# Side-chain swaps in a minibinder against a DUF4365 protein

A tryptophan, the largest of the standard amino acids, sat on a strand at the binding site of the target, a DUF4365 domain-containing protein from Lachnospiraceae. Facing it was a 65-residue minibinder. All structures and binding effects described here came from computation, not measurement.

Target sequence: MAKTEETLIIEDVLYQNLFGSNPCLAREYGTKEVTVTLLKEKKVKEIVDFLSYNAKKDEFRCYEIKVSMADFKSKAAKTWIGNYNYLVIPRELYLKQSLYEWKEQIPYYVGIIVVNVERRSKWVAKRPAPMEVSAGMKFMLRQSLIRTLFYQNDKLKKNSAAKIEQICQETEK

Starting binder: GAEAVARKAREVYREHFRREYPPGINPFTNDPISDDDDAWTDSQLADALDFLEVLRAQGLLPPVV

The two are predicted to dock like this:
Amino acid sequence: MAKTEETLIIEDVLYQNLFGSNPCLAREYGTKEVTVTLLKEKKVKEIVDFLSYNAKKDEFRCYEIKVSMADFKSKAAKTWIGNYNYLVIPRELYLKQSLYEWKEQIPYYVGIIVVNVERRSKWVAKRPAPMEVSAGMKFMLRQSLIRTLFYQNDKLKKNSAAKIEQICQETEK
Amino acid sequence: GAEAVARKAREVYREHFRREYPPGINPFTNDPISDDDDAWTDSQLADALDFLEVLRAQGLLPPVV
Repeated sequence: MAKTEETLIIEDVLYQNLFGSNPCLAREYGTKEVTVTLLKEKKVKEIVDFLSYNAKKDEFRCYEIKVSMADFKSKAAKTWIGNYNYLVIPRELYLKQSLYEWKEQIPYYVGIIVVNVERRSKWVAKRPAPMEVSAGMKFMLRQSLIRTLFYQNDKLKKNSAAKIEQICQETEK
Repeated sequence: GAEAVARKAREVYREHFRREYPPGINPFTNDPISDDDDAWTDSQLADALDFLEVLRAQGLLPPVV
């Protein structure tokens, strides 16, 4: 399915946040749409909308992006399995209910980040509570992040190669 | 006007940030929020401005006098 422009902007805001105030040096490593394998009643694959990793602290942040109330209230899995976990919503959605109402509808440990897509600003409306993450889960999260980054990089390489080939074909006459 | 709004936004955001994120490090950006207004980036000011506007839309702050 195609993503909304809001979702793409929110993903970019989270991506740029990996760099903090220094655009040349990432403080955390992360990317969108990280597939993880969980053991519930059986093995289940879920997607963390955005996952980041602080290598200095060995800590993971999981972000779930919702752009409408229908999306927020859907039964789709919300994969909050990191040391810090967030609901990420645009300003207009956040304003549809009070902070108290938001807090009642999410787990106590989940924070809230509000994004203004026009301003590309972000701020934390609710602080997440830190969560313990087992060594086994951290191992899986690191592997999932590395695999996803490699896949995304490979897609970029293939897209660049295809563009070069198209340019070459167009200029052979 | 615009400078008074920016000053209020930085003040309110700085207070919120410190109350919510001891020991003064933004756990989202891993950067401290500076007491020196000149050290703020345009991105940080944008964050504070939106925070202030949302609080006012919710009736949680009085207008600037």

The binder's two helices met at that tryptophan, W123, with Y13 from the first and D50, F51 and V54 from the second packed against it. In the loop between them, binder F28 rested on target N17 and I113. Each trial altered the best design so far, called the incumbent.

1. With the swaps D50E and Q58W, the incumbent was predicted to remain by far the better binder. In the second helix, D50 had formed salt bridges with target R91 and R119 and hydrogen bonds with N116 and W123, while Q58 lay against target L95. The variant had no reliable pose. Glutamate keeps the charge but may overreach this network, though the bulky tryptophan could equally have been responsible.

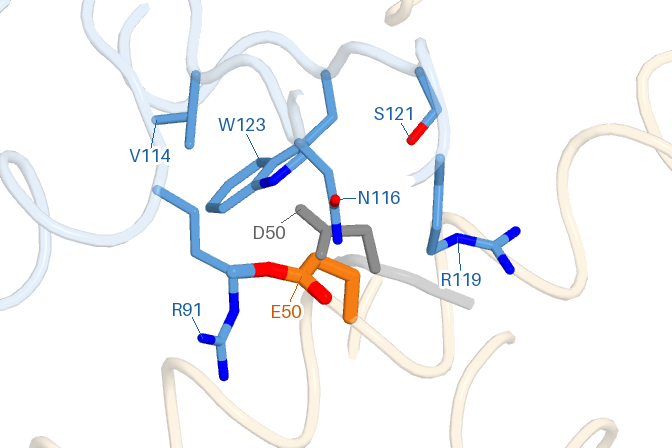
D50E near target R91, N116, R119 and W123, with the old side chain gray, the new one orange and target residues blue. Only one of the repeated predictions is pictured each time, with dashes for its possible hydrogen bonds; a bond that most other predictions lack is treated as absent in the text.

2. Introduced together, N30H and L61V were a large predicted improvement and were carried forward. In the loop, N30 had only grazed target K57, whereas histidine packed against target R27 and E28 and hydrogen-bonded to E28. Position 61, in the tail, made no lasting contact either way. A ring that both packs and hydrogen-bonds offers a plausible explanation, but neither swap was tested alone.

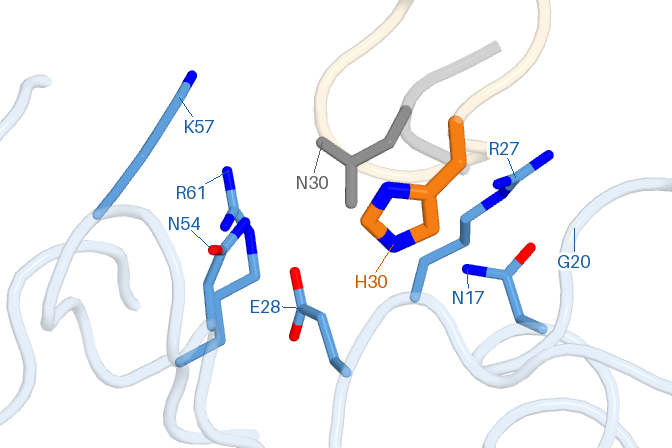
N30H with target R27, E28 and K57 among its neighbours.

3. With Y13I and D50L applied, modelled binding was greatly reduced. Binder Y13 had only brushed target W123 in this incumbent, while D50 held its full polar network. No dependable pose emerged. Leucine resembles aspartate in shape but can form neither salt bridges nor side-chain hydrogen bonds, making it the likelier culprit of the two.

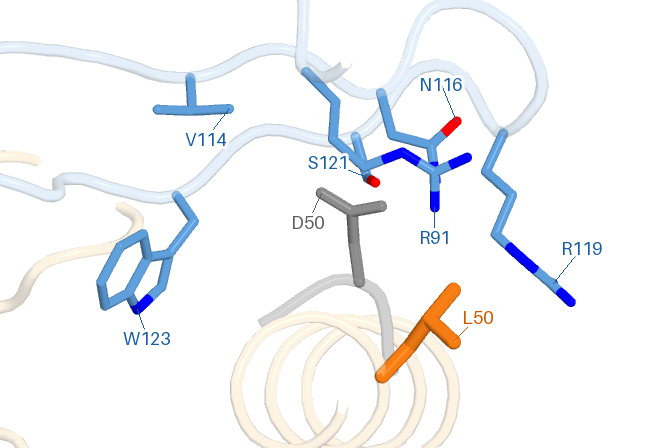
D50L beside target R91, N116, R119 and W123.

4. Against a variant carrying D31A and L49Y, the incumbent was computed to bind far better. Loop residue D31 had packed on target G20 and S21 and hydrogen-bonded to S21; alanine kept none of this. Position 49, in the second helix, touched target R119 as either leucine or tyrosine. The binder shifted, losing backbone hydrogen bonds from its E20 to target R127 and its F28 to target N17.

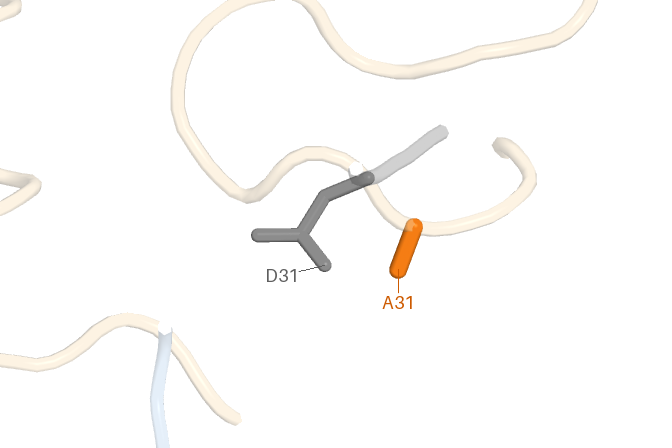
D31A, with the old binder overlaid on the new pose and no target residue near enough to draw.

5. Introduced alone, R19E was a major setback for predicted binding. This first-helix arginine had no stable target contact, and glutamate merely grazed target R127. Yet the pose moved: binder F17 gained target L99 and W123, while binder F28 lost N17. Reversing a charge on an already acidic binder may have disturbed its electrostatic balance.

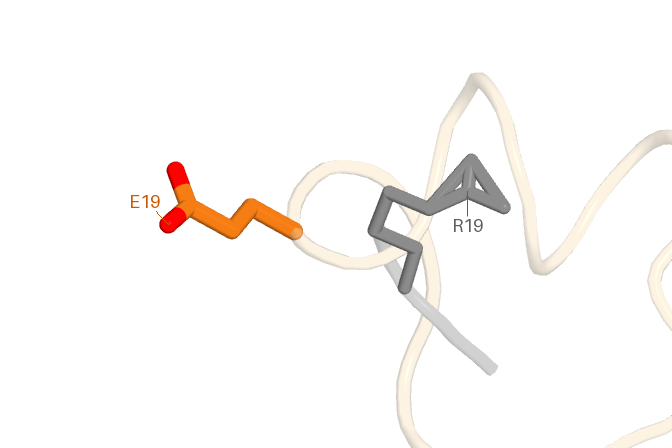
R19E, with the old binder superimposed on the new pose and no target residue within drawing range.

6. With A6R and A57I applied, predicted binding was enhanced, and both swaps entered the incumbent. Position 6, in the first helix, stayed clear of the target. Late in the second helix, isoleucine packed on target L95 as alanine had, and binder E53 gained packing against target R91. A larger hydrophobic side chain presumably covered the leucine better, although A6R may have contributed.

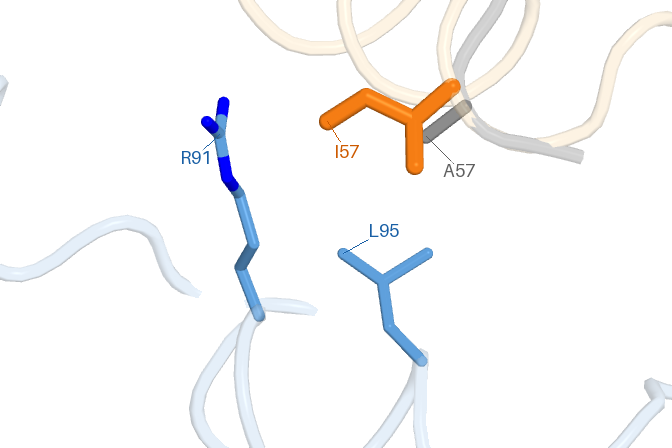
A57I next to target R91 and L95.

7. With F28K and F51I, the design was expected to fall far behind the incumbent. Binder F28 had nestled among target L14, N17, Y63, I113, K122 and V124. Lysine held none of them, and the binder adopted a different pose, although I51 still touched target W123. A charged, flexible chain was probably a poor substitute for a ring in this partly hydrophobic patch, but F51I clouded the attribution.

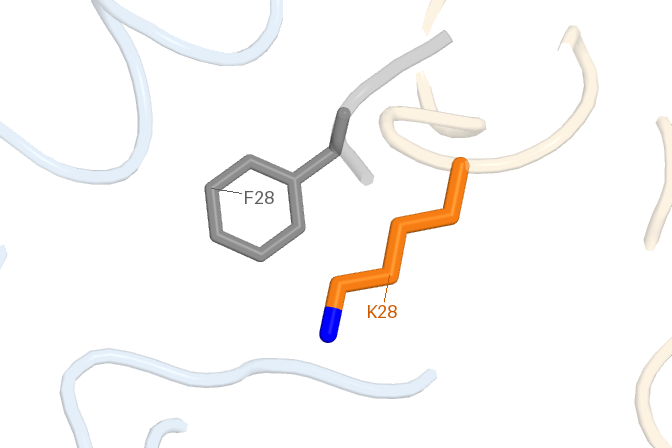
F28K, with the old binder laid over the new pose and no target residue close enough to show.

8. Introduced into the second helix, D47M and F51H were a severe setback for modelled binding. D47 had made a salt bridge with target K122 and a hydrogen bond to its backbone; methionine only packed, against K122 and W123. Histidine at 51 still met W123, but with a smaller, more polar ring. Either change could have mattered, and binder H30 also lost target E28.

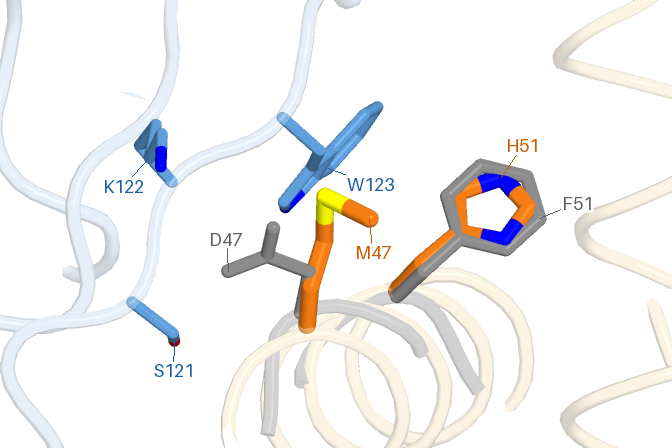
D47M and F51H alongside target S121, K122 and W123.

9. With V65Q applied, computed binding was enhanced, and the swap was kept. Neither side chain at the binder's C-terminus held a target contact. Binder A46 gained packing on target R119, while E20 and Y21 lost target R127 and H30 lost target R27. Glutamine suits an exposed tail, but the contacts did not explain the gain.

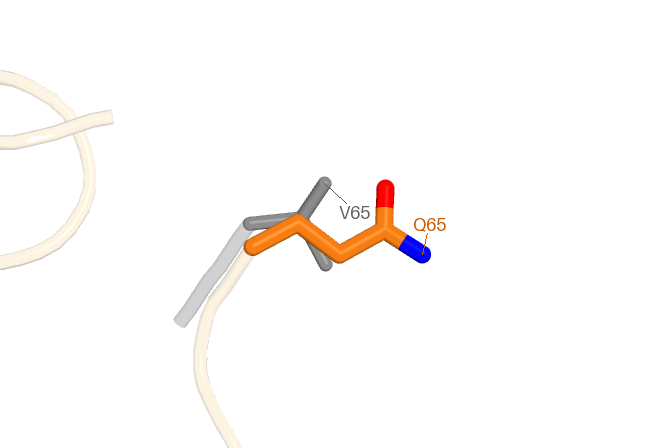
V65Q, with no target residue near enough to draw.

10. Faced with R19E and D31K, the incumbent remained much the stronger predicted binder. Neither original residue had a steady target contact in this incumbent; E19 grazed target R127, and K31 engaged nothing. The pose shifted, costing binder H16 its hydrogen bond to the target V124 backbone. The two reversals preserved net charge, so total charge alone was an unlikely explanation.

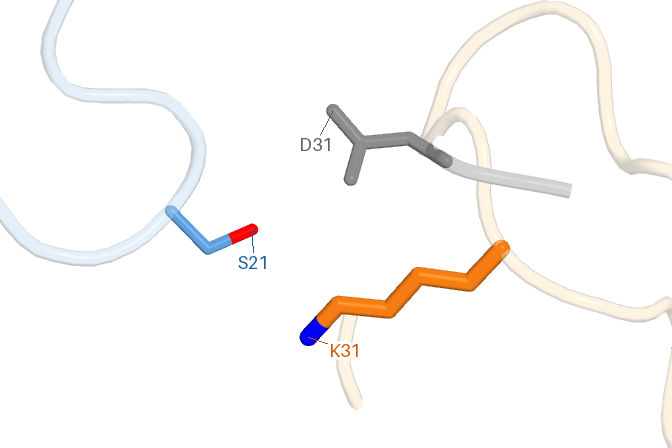
D31K near target S21, with the old binder overlaid on the new pose.

11. Introduced as a pair, Y13N and I25V were a large predicted setback. Asparagine lost the packing that binder Y13 had made on target W123, while loop position 25 stayed out of contact. Binder E20 and Y21 regained target R127, without rescuing the design. The missing aromatic ring was the more visible suspect.

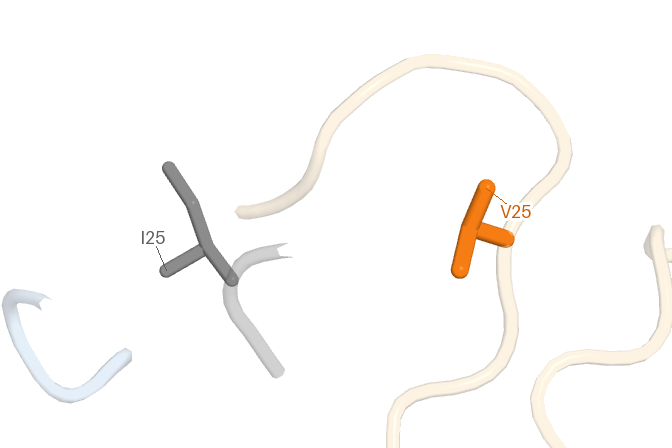
I25V, with the old binder superimposed on the new pose and no target residue in range.

12. With I25G applied, predicted binding was roughly maintained, and the incumbent stayed. Isoleucine had made no lasting target contact, whereas glycine's backbone hydrogen-bonded to target Y86 and that of binder G24 to target Y84. A more flexible loop may have reached these partners at a cost in order that cancelled the benefit.

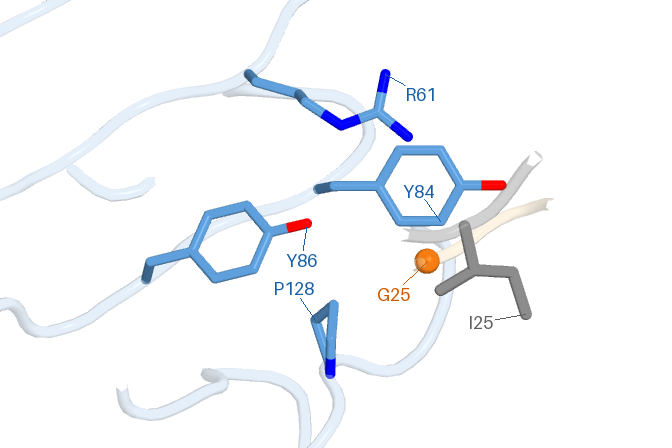
I25G among target R61, Y84, Y86 and P128.

13. With V5T and D31K, the variant was computed to bind far less well than the incumbent. Position 5, in the first helix, never engaged the target, K31 only brushed target S21, and binder A46 lost target R119. These small changes did not account for so large a drop.

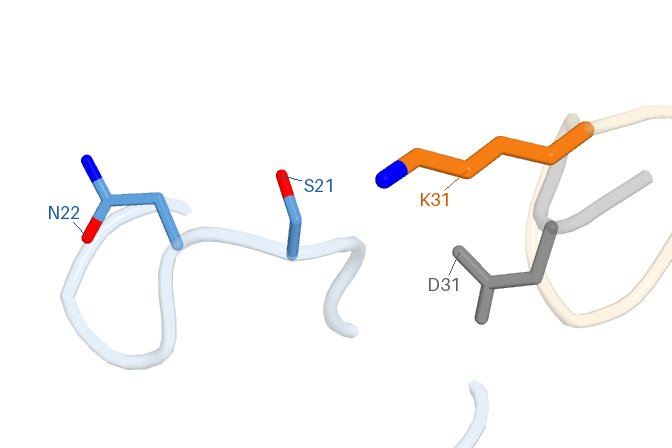
D31K near target S21 and N22.

14. Introduced into the second helix, S43Q and F51M were a major setback for expected binding. Glutamine reached the backbone of target R120 with a hydrogen bond that serine had lacked. Methionine still touched target W123, but binder Y13 and D50 no longer packed on it. The phenyl ring may have helped organize its neighbours, though the swaps were not separated.

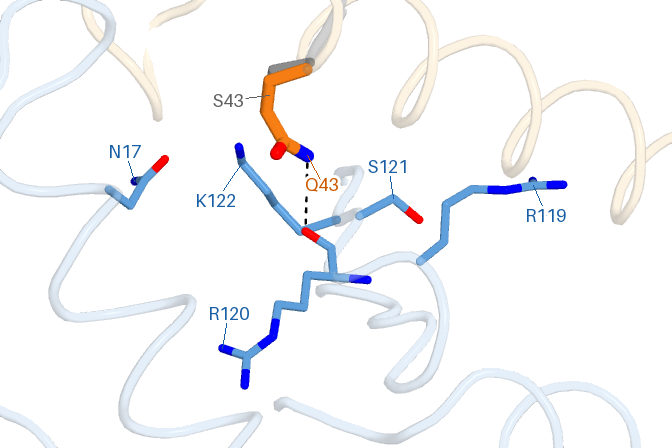
S43Q near target R119, R120, S121 and K122.

15. With R19E applied alone to the current incumbent, modelled binding was greatly reduced. Glutamate grazed target K103, where arginine had held no contact. The binder shifted, and Y13, H16 and F28 lost their respective contacts with target W123, V124 and N17. Agreement with trial 5 suggested that this residue influenced the pose indirectly.

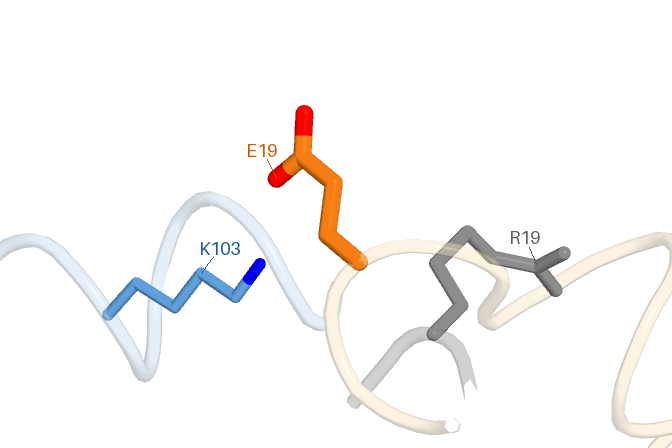
R19E near target K103, with the old binder laid over the new pose.

16. Against D31R and D42A, the incumbent was predicted to bind far better. Neither binder aspartate had a persistent target contact; R31 barely reached target S21, and A42, in the second helix, touched no target residue. The pose shifted, with the same losses as in trial 15. Every replacement of D31 had fared badly, hinting at a role in shaping the loop, but each had a companion swap.

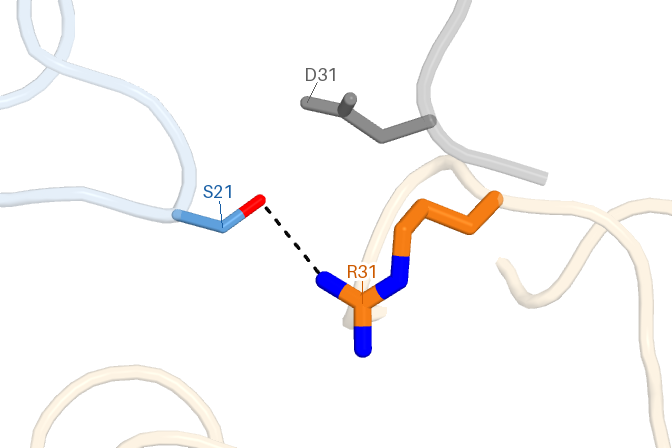
D31R near target S21, with the old binder overlaid on the new pose.

17. Introduced together, G24Y and F51M were a setback for predicted binding, though a milder one than trial 14. Loop position 24 made no steady target contact before or after. Methionine stayed on target W123, but binder Y13 lost it, and E53 lost packing on target R91. Both F51M variants thus displaced Y13, consistent with a supporting role for phenylalanine.

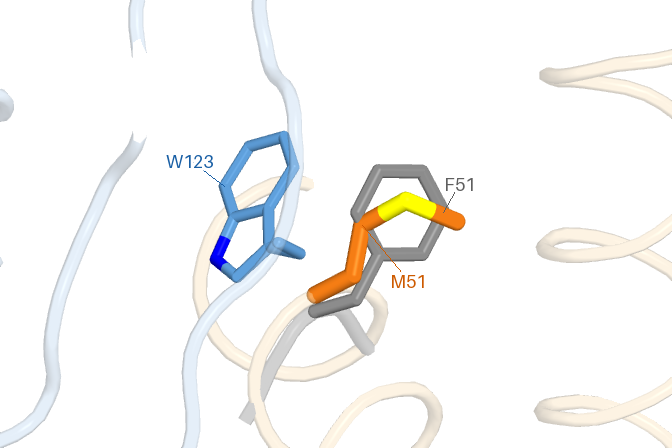
F51M against target W123.

The best design was the incumbent from trial 9, carrying A6R, N30H, A57I, L61V and V65Q. It had a confidently modelled interface and was predicted to bind far better than the start.

Final binder: GAEAVRRKAREVYREHFRREYPPGINPFTHDPISDDDDAWTDSQLADALDFLEVLRIQGLVPPVQ

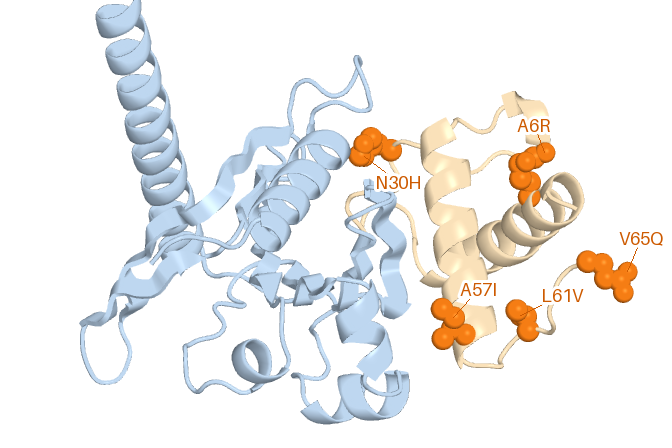
The whole final complex, with the target pale blue, the binder pale orange and side chains that differ from the start as orange spheres.

The predictions favored surrounding target W123 with aromatic residues at binder positions 13 and 51, valine at 54 and aspartate at 50. They favored acids opposite the target's basic residues: D47 at K122, D50 at R91, and E53 at R91 and R119. Binder H16 hydrogen-bonded to the target V124 backbone, F28 supplied a ring against target N17, I113 and K122, and I57 offered hydrophobic bulk to target L95, alongside Q58. Histidine at 30 came with the largest gain, although its contacts did not persist in the final model.

The models argued against replacing those aromatic rings, lengthening or neutralizing D50, or removing D47 or D31, though this evidence all came from paired swaps. The clearest single warning was R19E: even a binder residue with no steady target contact could be costly to change.